Student: How does a nanobody grip a surface where acidic side chains sit among tryptophans and leucines? The charges like water, while the greasy groups prefer to be covered. That is the problem posed by this site on an Activator of HSP90 ATPase 1 family protein from Saprospiraceae.

The target is: MARKQIKLEYIFRASPAIIYTFVTTPECLVRWYCDDVDITGEVYTFIWSNHGEIAYMIDDIEEERVRYKWKNASENEYLEFRIFKADITNETIMEIIDFCDEDEVQETTDLWNTLMVDLKKESGG

The starting nanobody is: QLQLVESGGGLVQAGGSMRLSCAASRNVIKLRMGWHRQAPGKQRELVAKILVGSTSYADSVKGRFTISRDNTKNTVYLQMNSLKVEDTAVYYCAARPQSPGEWYWGQGTQVTVSS

In silico complex, binder last:
């Protein structure tokens, strides 16, 4: 099955610093993304239903960009959050870059949309 | 550890119906859930999967099988209608998180369709 890159964009009232915290810290991640997170150095274990998935934080620019590499991902795949302010509106924009099978693009988009509803609620809009 | 427990399998005559259930030990709303099956001497194959509200089915079961979920009970169902002898297999409930990777399996339940 061919792999596809997905690039999604979401708008938040919360600041880039707040959104960055929500995509990097265990205390915030558990409010929208997963059930628990264990961190050792650059190694993140994201836990859903007592099952852990290992990722490596391979790029981190505070308040601007975070890139995770799943342990089992192919060489050119990653999960990335890009965070910045819109020039005029003072809104925070987050771009998400993810990868999935070609026949799962709509399903993965629907999942991110559902997760972003929770993230918007937890981060104040 | 996530536990997936299948139930509802057994013996059924061809043309009959059966409903399989998969009870998850934890909330699985953010997971891709699916049913796979393995017939004797064959490889395990995907039968149906569900994520959020999107479903998909193997061609061999389209129109006959329906996957659904009840998130208040952490349960995923497979309604199997118009059963055929070739549907005989061990049916496995499975989960896959958002990361790329392998399915996580239940113990399986035997479905036997007799002519």
């Amino acid at each position: 099955m061919a792999r596809k890159q997905i690039k999604l964009e979401y708008i938040f009232r919360a600041s880039p610093a707040i959104i960055y915290t929500f995509v990097t810290t265990p205390e915030c991640l558990v409010r929208w993304y997963c059930d628990d997170v264990d961190i050792t150095g650059e190694v993140y274990t994201f836990i859903w239903s007592n099952h852990g998935e290992i990722a490596y934080m391979i790029d981190d620019i505070e308040e601007e960009r975070v890139r995770y590499k799943w342990k089992n991902a192919s060489e050119n795949e990653y999960l990335e959050f890009r965070i910045f302010k819109a020039d005029i509106t003072n809104e925070t924009i987050m771009e998400i870059i993810d990868f999935c099978d070609e026949d799962e693009v709509q399903e993965t988009t629907d999942l991110w949309n559902t997760l972003m509803v929770d993230l918007k609620k937890e981060s104040g809009g | 550890q996530l536990q997936l427990v299948e139930s509802g399998g057994g013996l059924v005559q061809a043309g009959g119906s059966m409903r399989l259930s998969c009870a998850a030990s934890r909330n699985v709303i953010k997971l891709r859930m699916g049913w796979h099956r393995q017939a004797p001497g064959k490889q395990r194959e995907l039968v149906a999967k569900i994520l959020v509200g999107s479903t998909s089915y193997a061609d061999s079961v389209k129109g006959r099988f329906t996957i659904s979920r009840d998130n208040t009970k952490n349960t995923v169902y497979l309604q199997m209608n118009s059963l055929k002898v070739e549907d005989t297999a061990v049916y496995y409930c499975a989960a896959r998180p958002q990361s790329p990777g392998e399915w996580y399996w239940g113990q399986g339940t035997q479905v036997t369709v007799s002519s």

Tutor: Every structure and outcome here comes from a computed prediction of the interface, with nothing measured. Numbering is sequential along each chain, without an antibody scheme. At the start, binder R32, K49 and R96 form salt bridges with target E104. CDR2 lies against the target helix carrying E107, D110 and L111, while CDR1 and CDR3 meet at target W48.

Student: What do R96Y and P100L do to the binder's affinity?

Tutor: They lower predicted affinity sharply. In CDR3, R96 pairs with target E104, and P100 rests against target W70 and A73. Tyrosine gives up the charge and leucine frees a constrained backbone. Either could hurt, but the mutant cannot be placed reliably, so its contacts are unknown.

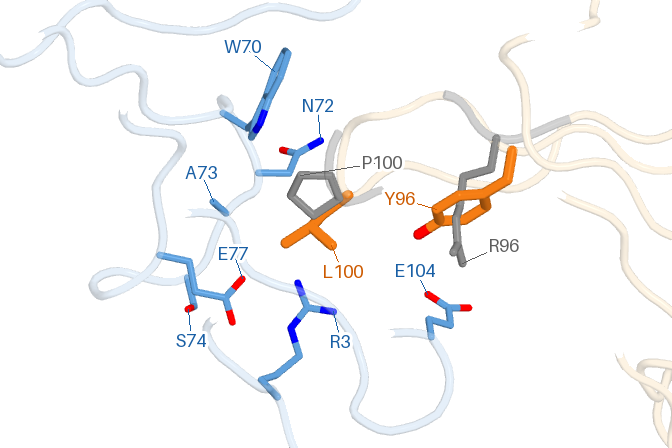
R96Y and P100L near target W70, A73 and E104, with old side chains gray, new ones orange and target residues blue. Each close-up shows one of several predicted models, with close polar atoms joined by dashes; the description keeps to bonds found in a majority of the models.

Student: What happens to affinity when R26Q and K49V are introduced?

Tutor: Predicted affinity falls. R26 in CDR1 touches target S49 and N50, and K49 in CDR2 pairs with target E104. The new arrangement is uncertain, though removing two positive charges plausibly weakens attraction to an acidic site.

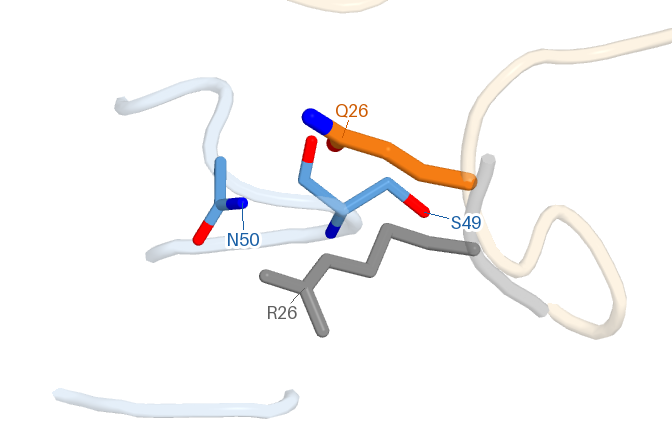
R26Q beside target S49 and N50.

Student: Is the K30Q, S99Y mutant an upgrade or a downgrade?

Tutor: A predicted downgrade, with no dependable geometry. K30 in CDR1 hydrogen-bonds to the backbone of target W32 and leans on target L115. S99 in CDR3 hydrogen-bonds to target E53 beside W70. Glutamine may lack lysine's reach, or tyrosine may crowd the serine's space.

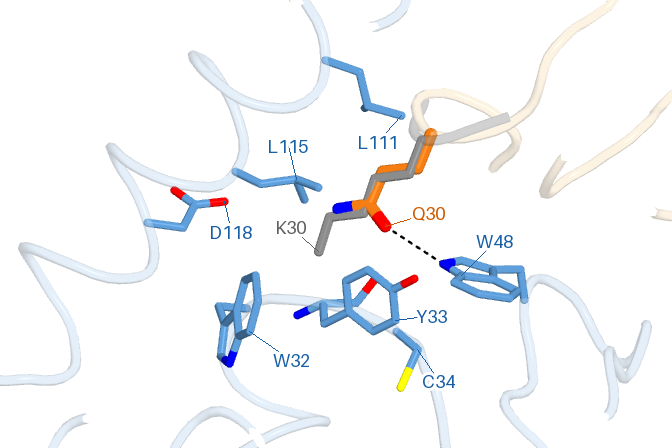
K30Q near target W32, L115 and D118.

Student: Characterise the effect of K30H with P100K.

Tutor: Strongly unfavourable: modelled binding suffers. Histidine is shorter than lysine and mostly neutral, so it may miss the target's W32 backbone, while a flexible lysine replaces the proline against target W70. Without a trustworthy structure, both explanations are guesses.

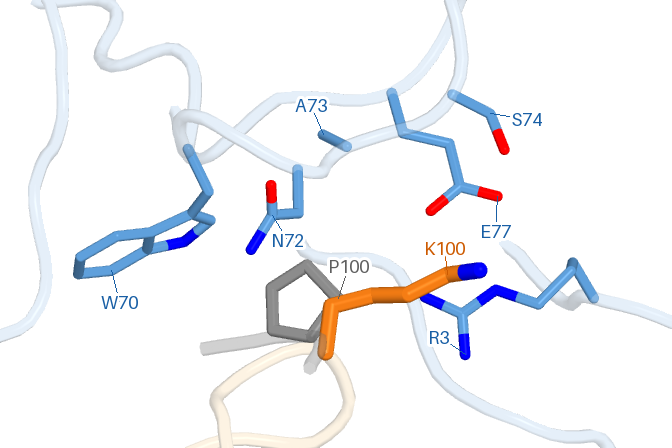
P100K near target W70, A73 and E77.

Student: What do P97I and Q98G do to affinity?

Tutor: They lower it in the prediction. Both original CDR3 residues touch target W48, with P97 also meeting target E53 and Q98 target L111. The mutant's placement is unresolved, but losing proline and adding glycine could loosen the loop and uncover the tryptophan.

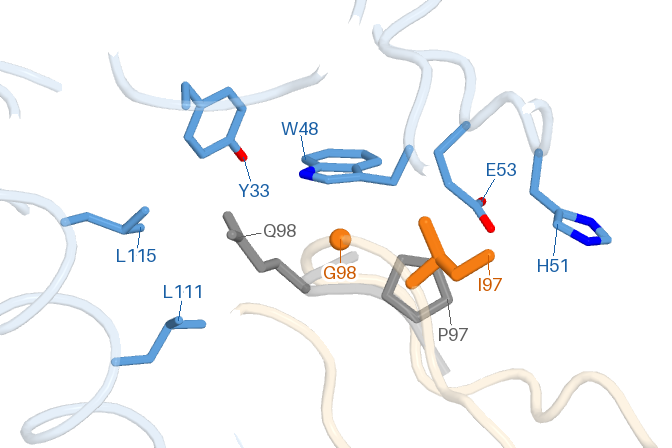
P97I and Q98G around target W48, E53 and L111.

Student: What happens when Q98I and S99K go in?

Tutor: Computed affinity falls, and no clear binding arrangement emerges. Isoleucine changes the shape offered to target W48 and L111. Lysine might seem a natural partner for target E53, but it is much longer than the serine bonded there. This pair cannot separate the two effects.

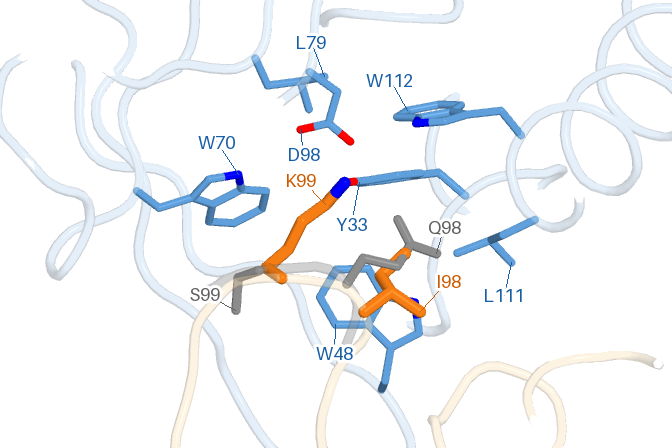
Q98I and S99K among target Y33, W48, W70 and L111.

Student: Is S54T with P97A an upgrade or a downgrade?

Tutor: A predicted upgrade, and both substitutions enter the running best. T54 in CDR2 keeps serine's hydrogen bond to target D110 and its contact with target E107. A97 touches target W48 and E53 as proline does. These unchanged contacts do not explain the gain.

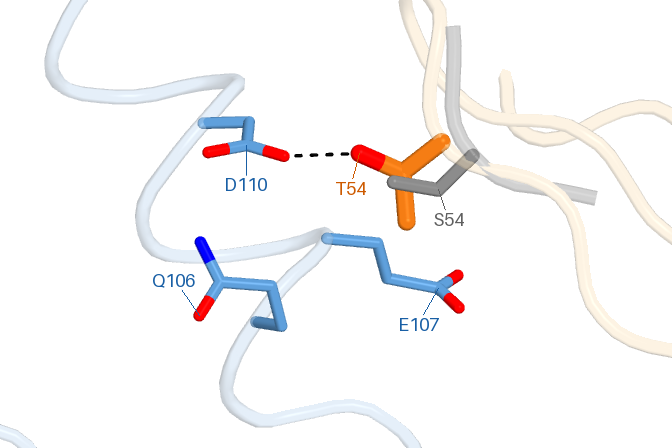
S54T beside target Q106, E107 and D110.

Student: How would you characterise R96Y with S99D?

Tutor: Very unfavourable for predicted binding. The mutant has no reliable fit, but it removes the charge paired with target E104 and puts a carboxylate where serine bonds to target E53, inviting repulsion. Both mutants containing R96Y fare badly, though neither isolates it.

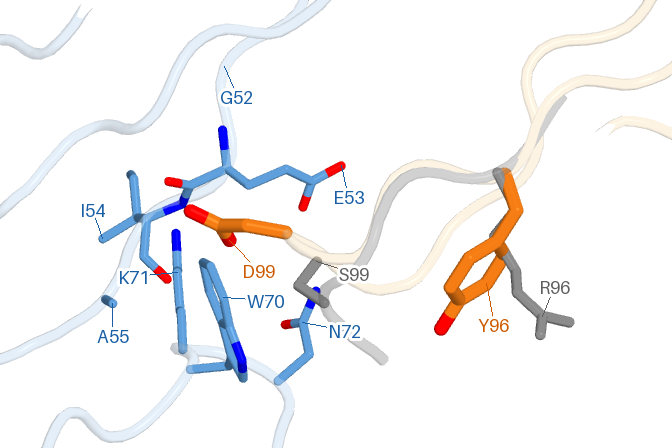
The R96Y, S99D mutant laid onto the earlier design's pose, near target E53 and W70.

Student: What do L51Y and Q98M do to affinity?

Tutor: They greatly lower the expected affinity. L51 in CDR2 sits against target E107 and L111, and Q98 now touches target Y33, W48 and L111. Tyrosine may be too bulky against the helix, or methionine may fit poorly. The new contacts cannot be assigned.

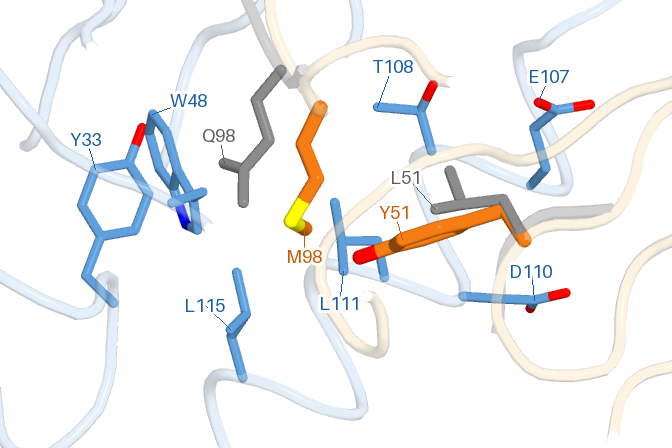
The L51Y, Q98M mutant laid onto the earlier design's pose, near target W48, E107 and L111.

Student: What happens with Q98W and S99L?

Tutor: Predicted affinity falls steeply, leaving the complex ill defined. Both side chains grow where CDR3 meets target W48 and W70, and leucine cannot supply serine's hydrogen bond to target E53. Hydrophobic bulk alone seems insufficient, even beside aromatic rings.

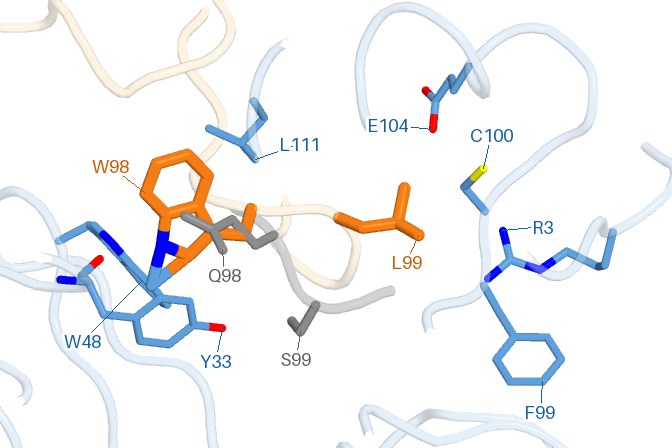
Q98W and S99L among target Y33, W48, C100 and L111.

Student: Is R32N with S99L an upgrade or a downgrade?

Tutor: A large downgrade in modelled binding. R32 in CDR1 bridges to target E104 and E107, which short, neutral asparagine cannot do, and S99L again removes the hydroxyl bonded to target E53. Either loss could matter, but there is no credible structure to consult.

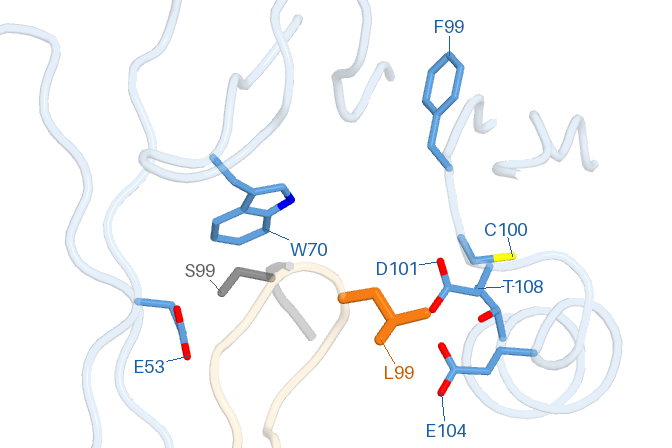
S99L near target E53, W70 and C100.

Student: Characterise R32N paired with T54H.

Tutor: Unfavourable: predicted binding suffers. N32 hydrogen-bonds to target E104, but the salt bridges are gone. H54 keeps threonine's contacts and adds target Q106. CDR3 also shifts, with Q98 leaving target L111 for E53 and W70. The lost charge is a likely cause, though it is not isolated.

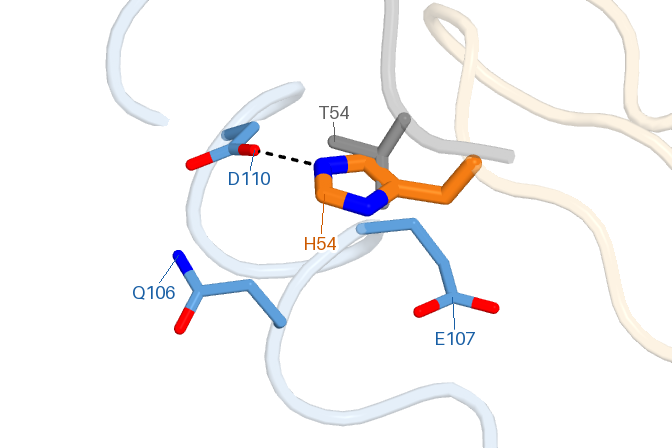
T54H beside target Q106, E107 and D110.

Student: What do R26L and R32K do to affinity?

Tutor: They lower computed affinity a great deal, and the binder's position becomes doubtful. Lysine keeps the charge but may not span target E104 and E107 as arginine's broad tip does. Leucine, meanwhile, may suit the target's polar S49 and N50 poorly.

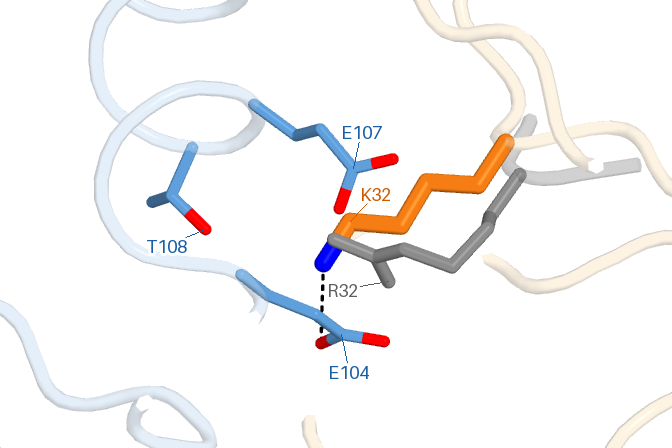
R32K near target E104, E107 and T108.

Student: What happens when L31I and Q98I are introduced?

Tutor: Predicted affinity rises, and both join the running best. I31 in CDR1 stays against target W48. I98 also keeps that contact, while trading target Y33 and L111 for E53 and W70. Elsewhere, binder K30 gains a salt bridge to target D118, and binder K49 loses one to target D103. A compact hydrophobe plausibly suits the two tryptophans, which casts suspicion on S99K in the earlier Q98I mutant, although the backgrounds differ.

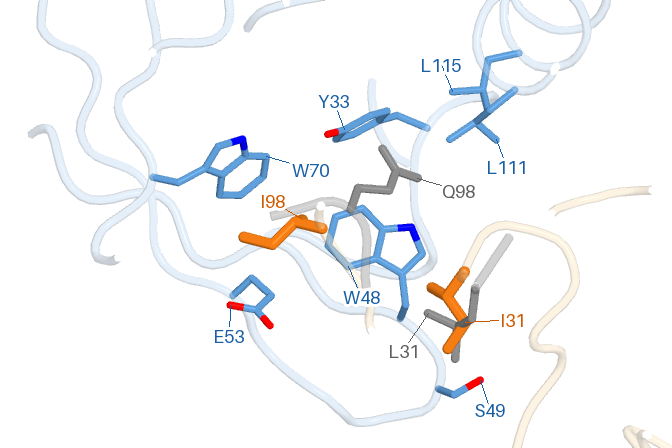
L31I and Q98I around target W48, E53 and W70.

Student: Is V28L with I98S an upgrade or a downgrade?

Tutor: A computed downgrade. Binder position 28 in CDR1 only grazes target S49 with either side chain. S98 still meets target E53 and W70 but no longer reaches W48, so lost cover on that ring is the likelier explanation.

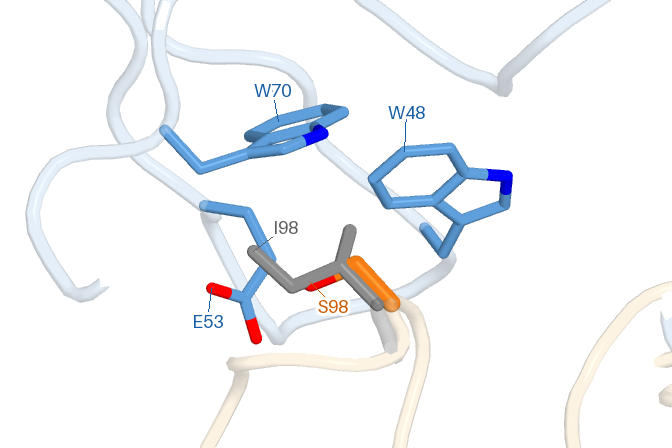
I98S beside target W48, E53 and W70.

Student: Characterise the effect of V52L with P100N.

Tutor: Neutral: predicted binding is about the same, so neither is kept. L52 in CDR2 touches target L111 as valine does. N100 stays against target W70 and A73 and adds a hydrogen bond to target E77, while binder K49 regains target D103. New polar contacts may only repay the cost of shedding water.

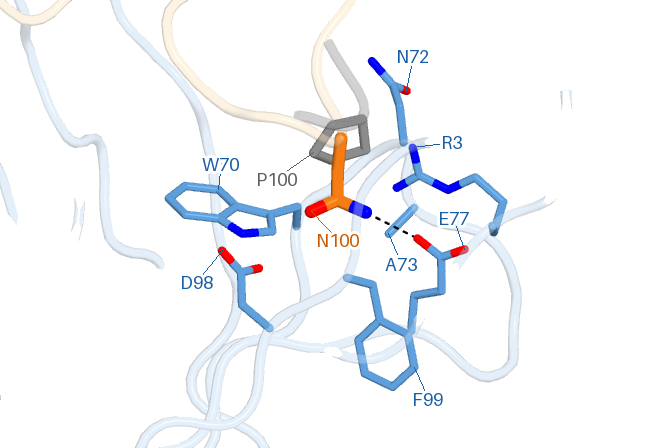
P100N near target W70, A73 and E77.

Student: What do V28I and V52L do to affinity?

Tutor: They raise predicted affinity, and this mutant becomes the running best. L52 now reaches target D110 and T114 as well as L111, and the bridge from binder K49 to target D103 returns. I28 makes no lasting contact. Broader cover of the helix may help, but V52L brings no net gain alongside P100N, so its partner seems to matter: I28 could act indirectly, or N100 could mask a benefit.

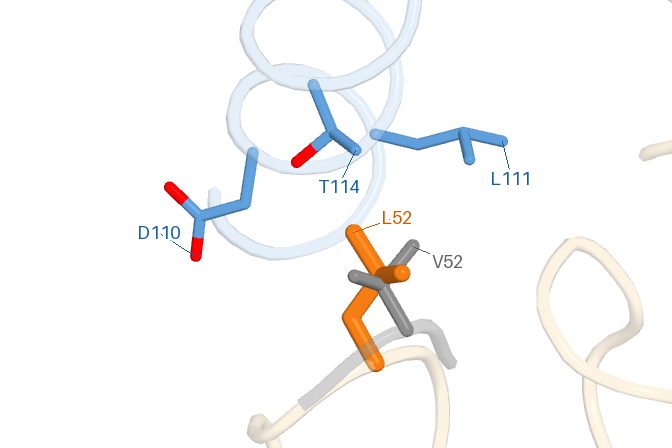
V52L against target D110, L111 and T114.

Student: What happens with R26Y and S99G?

Tutor: Modelled affinity falls. Y26 keeps target S49 but loses N50. In the running best, S99 now hydrogen-bonds to target R3 and touches target C100, whereas glycine merely brushes target W48 and W70. Binder I98 also slips from target E53 and W70 toward L111, suggesting that the serine helps position the loop.

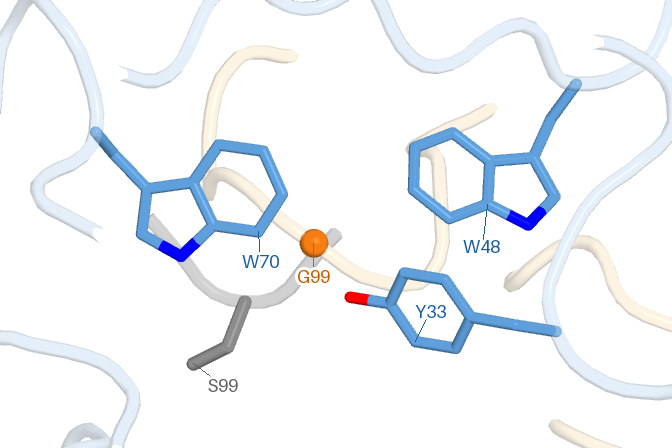
S99G near target Y33, W48 and W70, with the old binder laid onto the new pose.

Student: Is I31L with I98Q an upgrade or a downgrade?

Tutor: A predicted downgrade. L31 still touches target W48, and Q98 keeps isoleucine's partners while adding a hydrogen bond to target Y33. However, binder K30 loses its salt bridge to target D118. That bridge comes and goes with the isoleucine pair, so their benefit may be partly indirect.

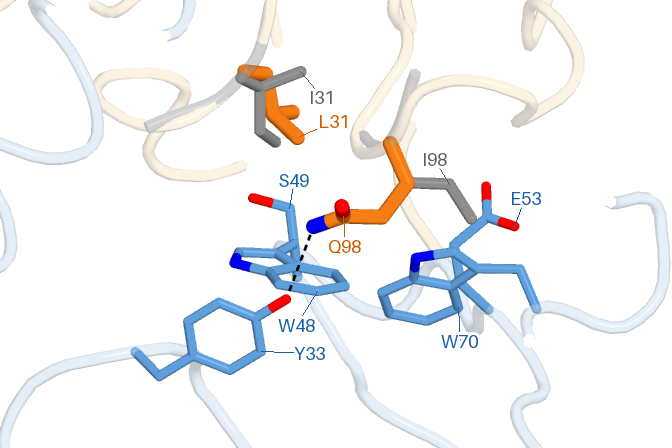
I31L and I98Q around target Y33, W48, E53 and W70.

Student: Which design comes out best overall?

Tutor: The one carrying V28I, L31I, V52L, S54T, P97A and Q98I. Its predicted binding is far better than the starting nanobody's, with moderate confidence in the modelled interface.

Its sequence is: QLQLVESGGGLVQAGGSMRLSCAASRNIIKIRMGWHRQAPGKQRELVAKILLGTTSYADSVKGRFTISRDNTKNTVYLQMNSLKVEDTAVYYCAARAISPGEWYWGQGTQVTVSS

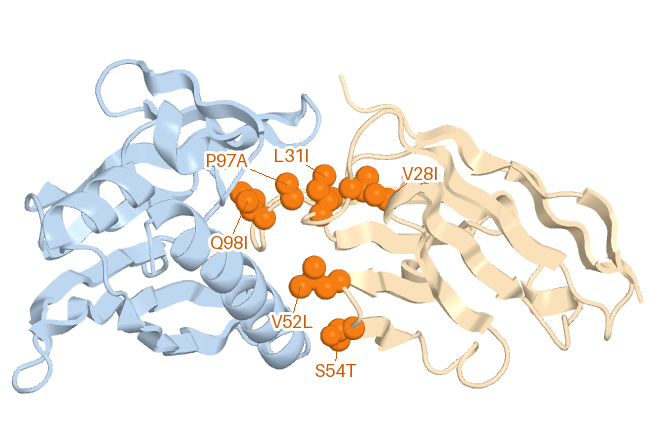
The whole final complex, with the target pale blue, the binder pale orange and side chains that differ from the start as orange spheres.

Student: So what does this target want from a binder?

Tutor: The substitutions come in pairs, so individual preferences are inferences. The predictions favour positive charge facing target D103, E104 and E107, supplied by binder R32, K49 and R96, with binder K30 reaching target D118 and the W32 backbone. Along the target helix, they favour leucines at binder positions 51 and 52 over target L111, and a small hydrogen-bonding threonine at 54 beside target D110.

Around target W48 and W70, they favour compact nonpolar side chains: isoleucines at binder positions 31 and 98, and alanine at 97. Serine is best kept at binder position 99, since every mutant replacing it fares worse, while 100 takes proline and may tolerate asparagine. They discourage stripping positive charges, adding an acid near target E53, loading CDR3 with bulky side chains or cutting its contact residues down to glycine.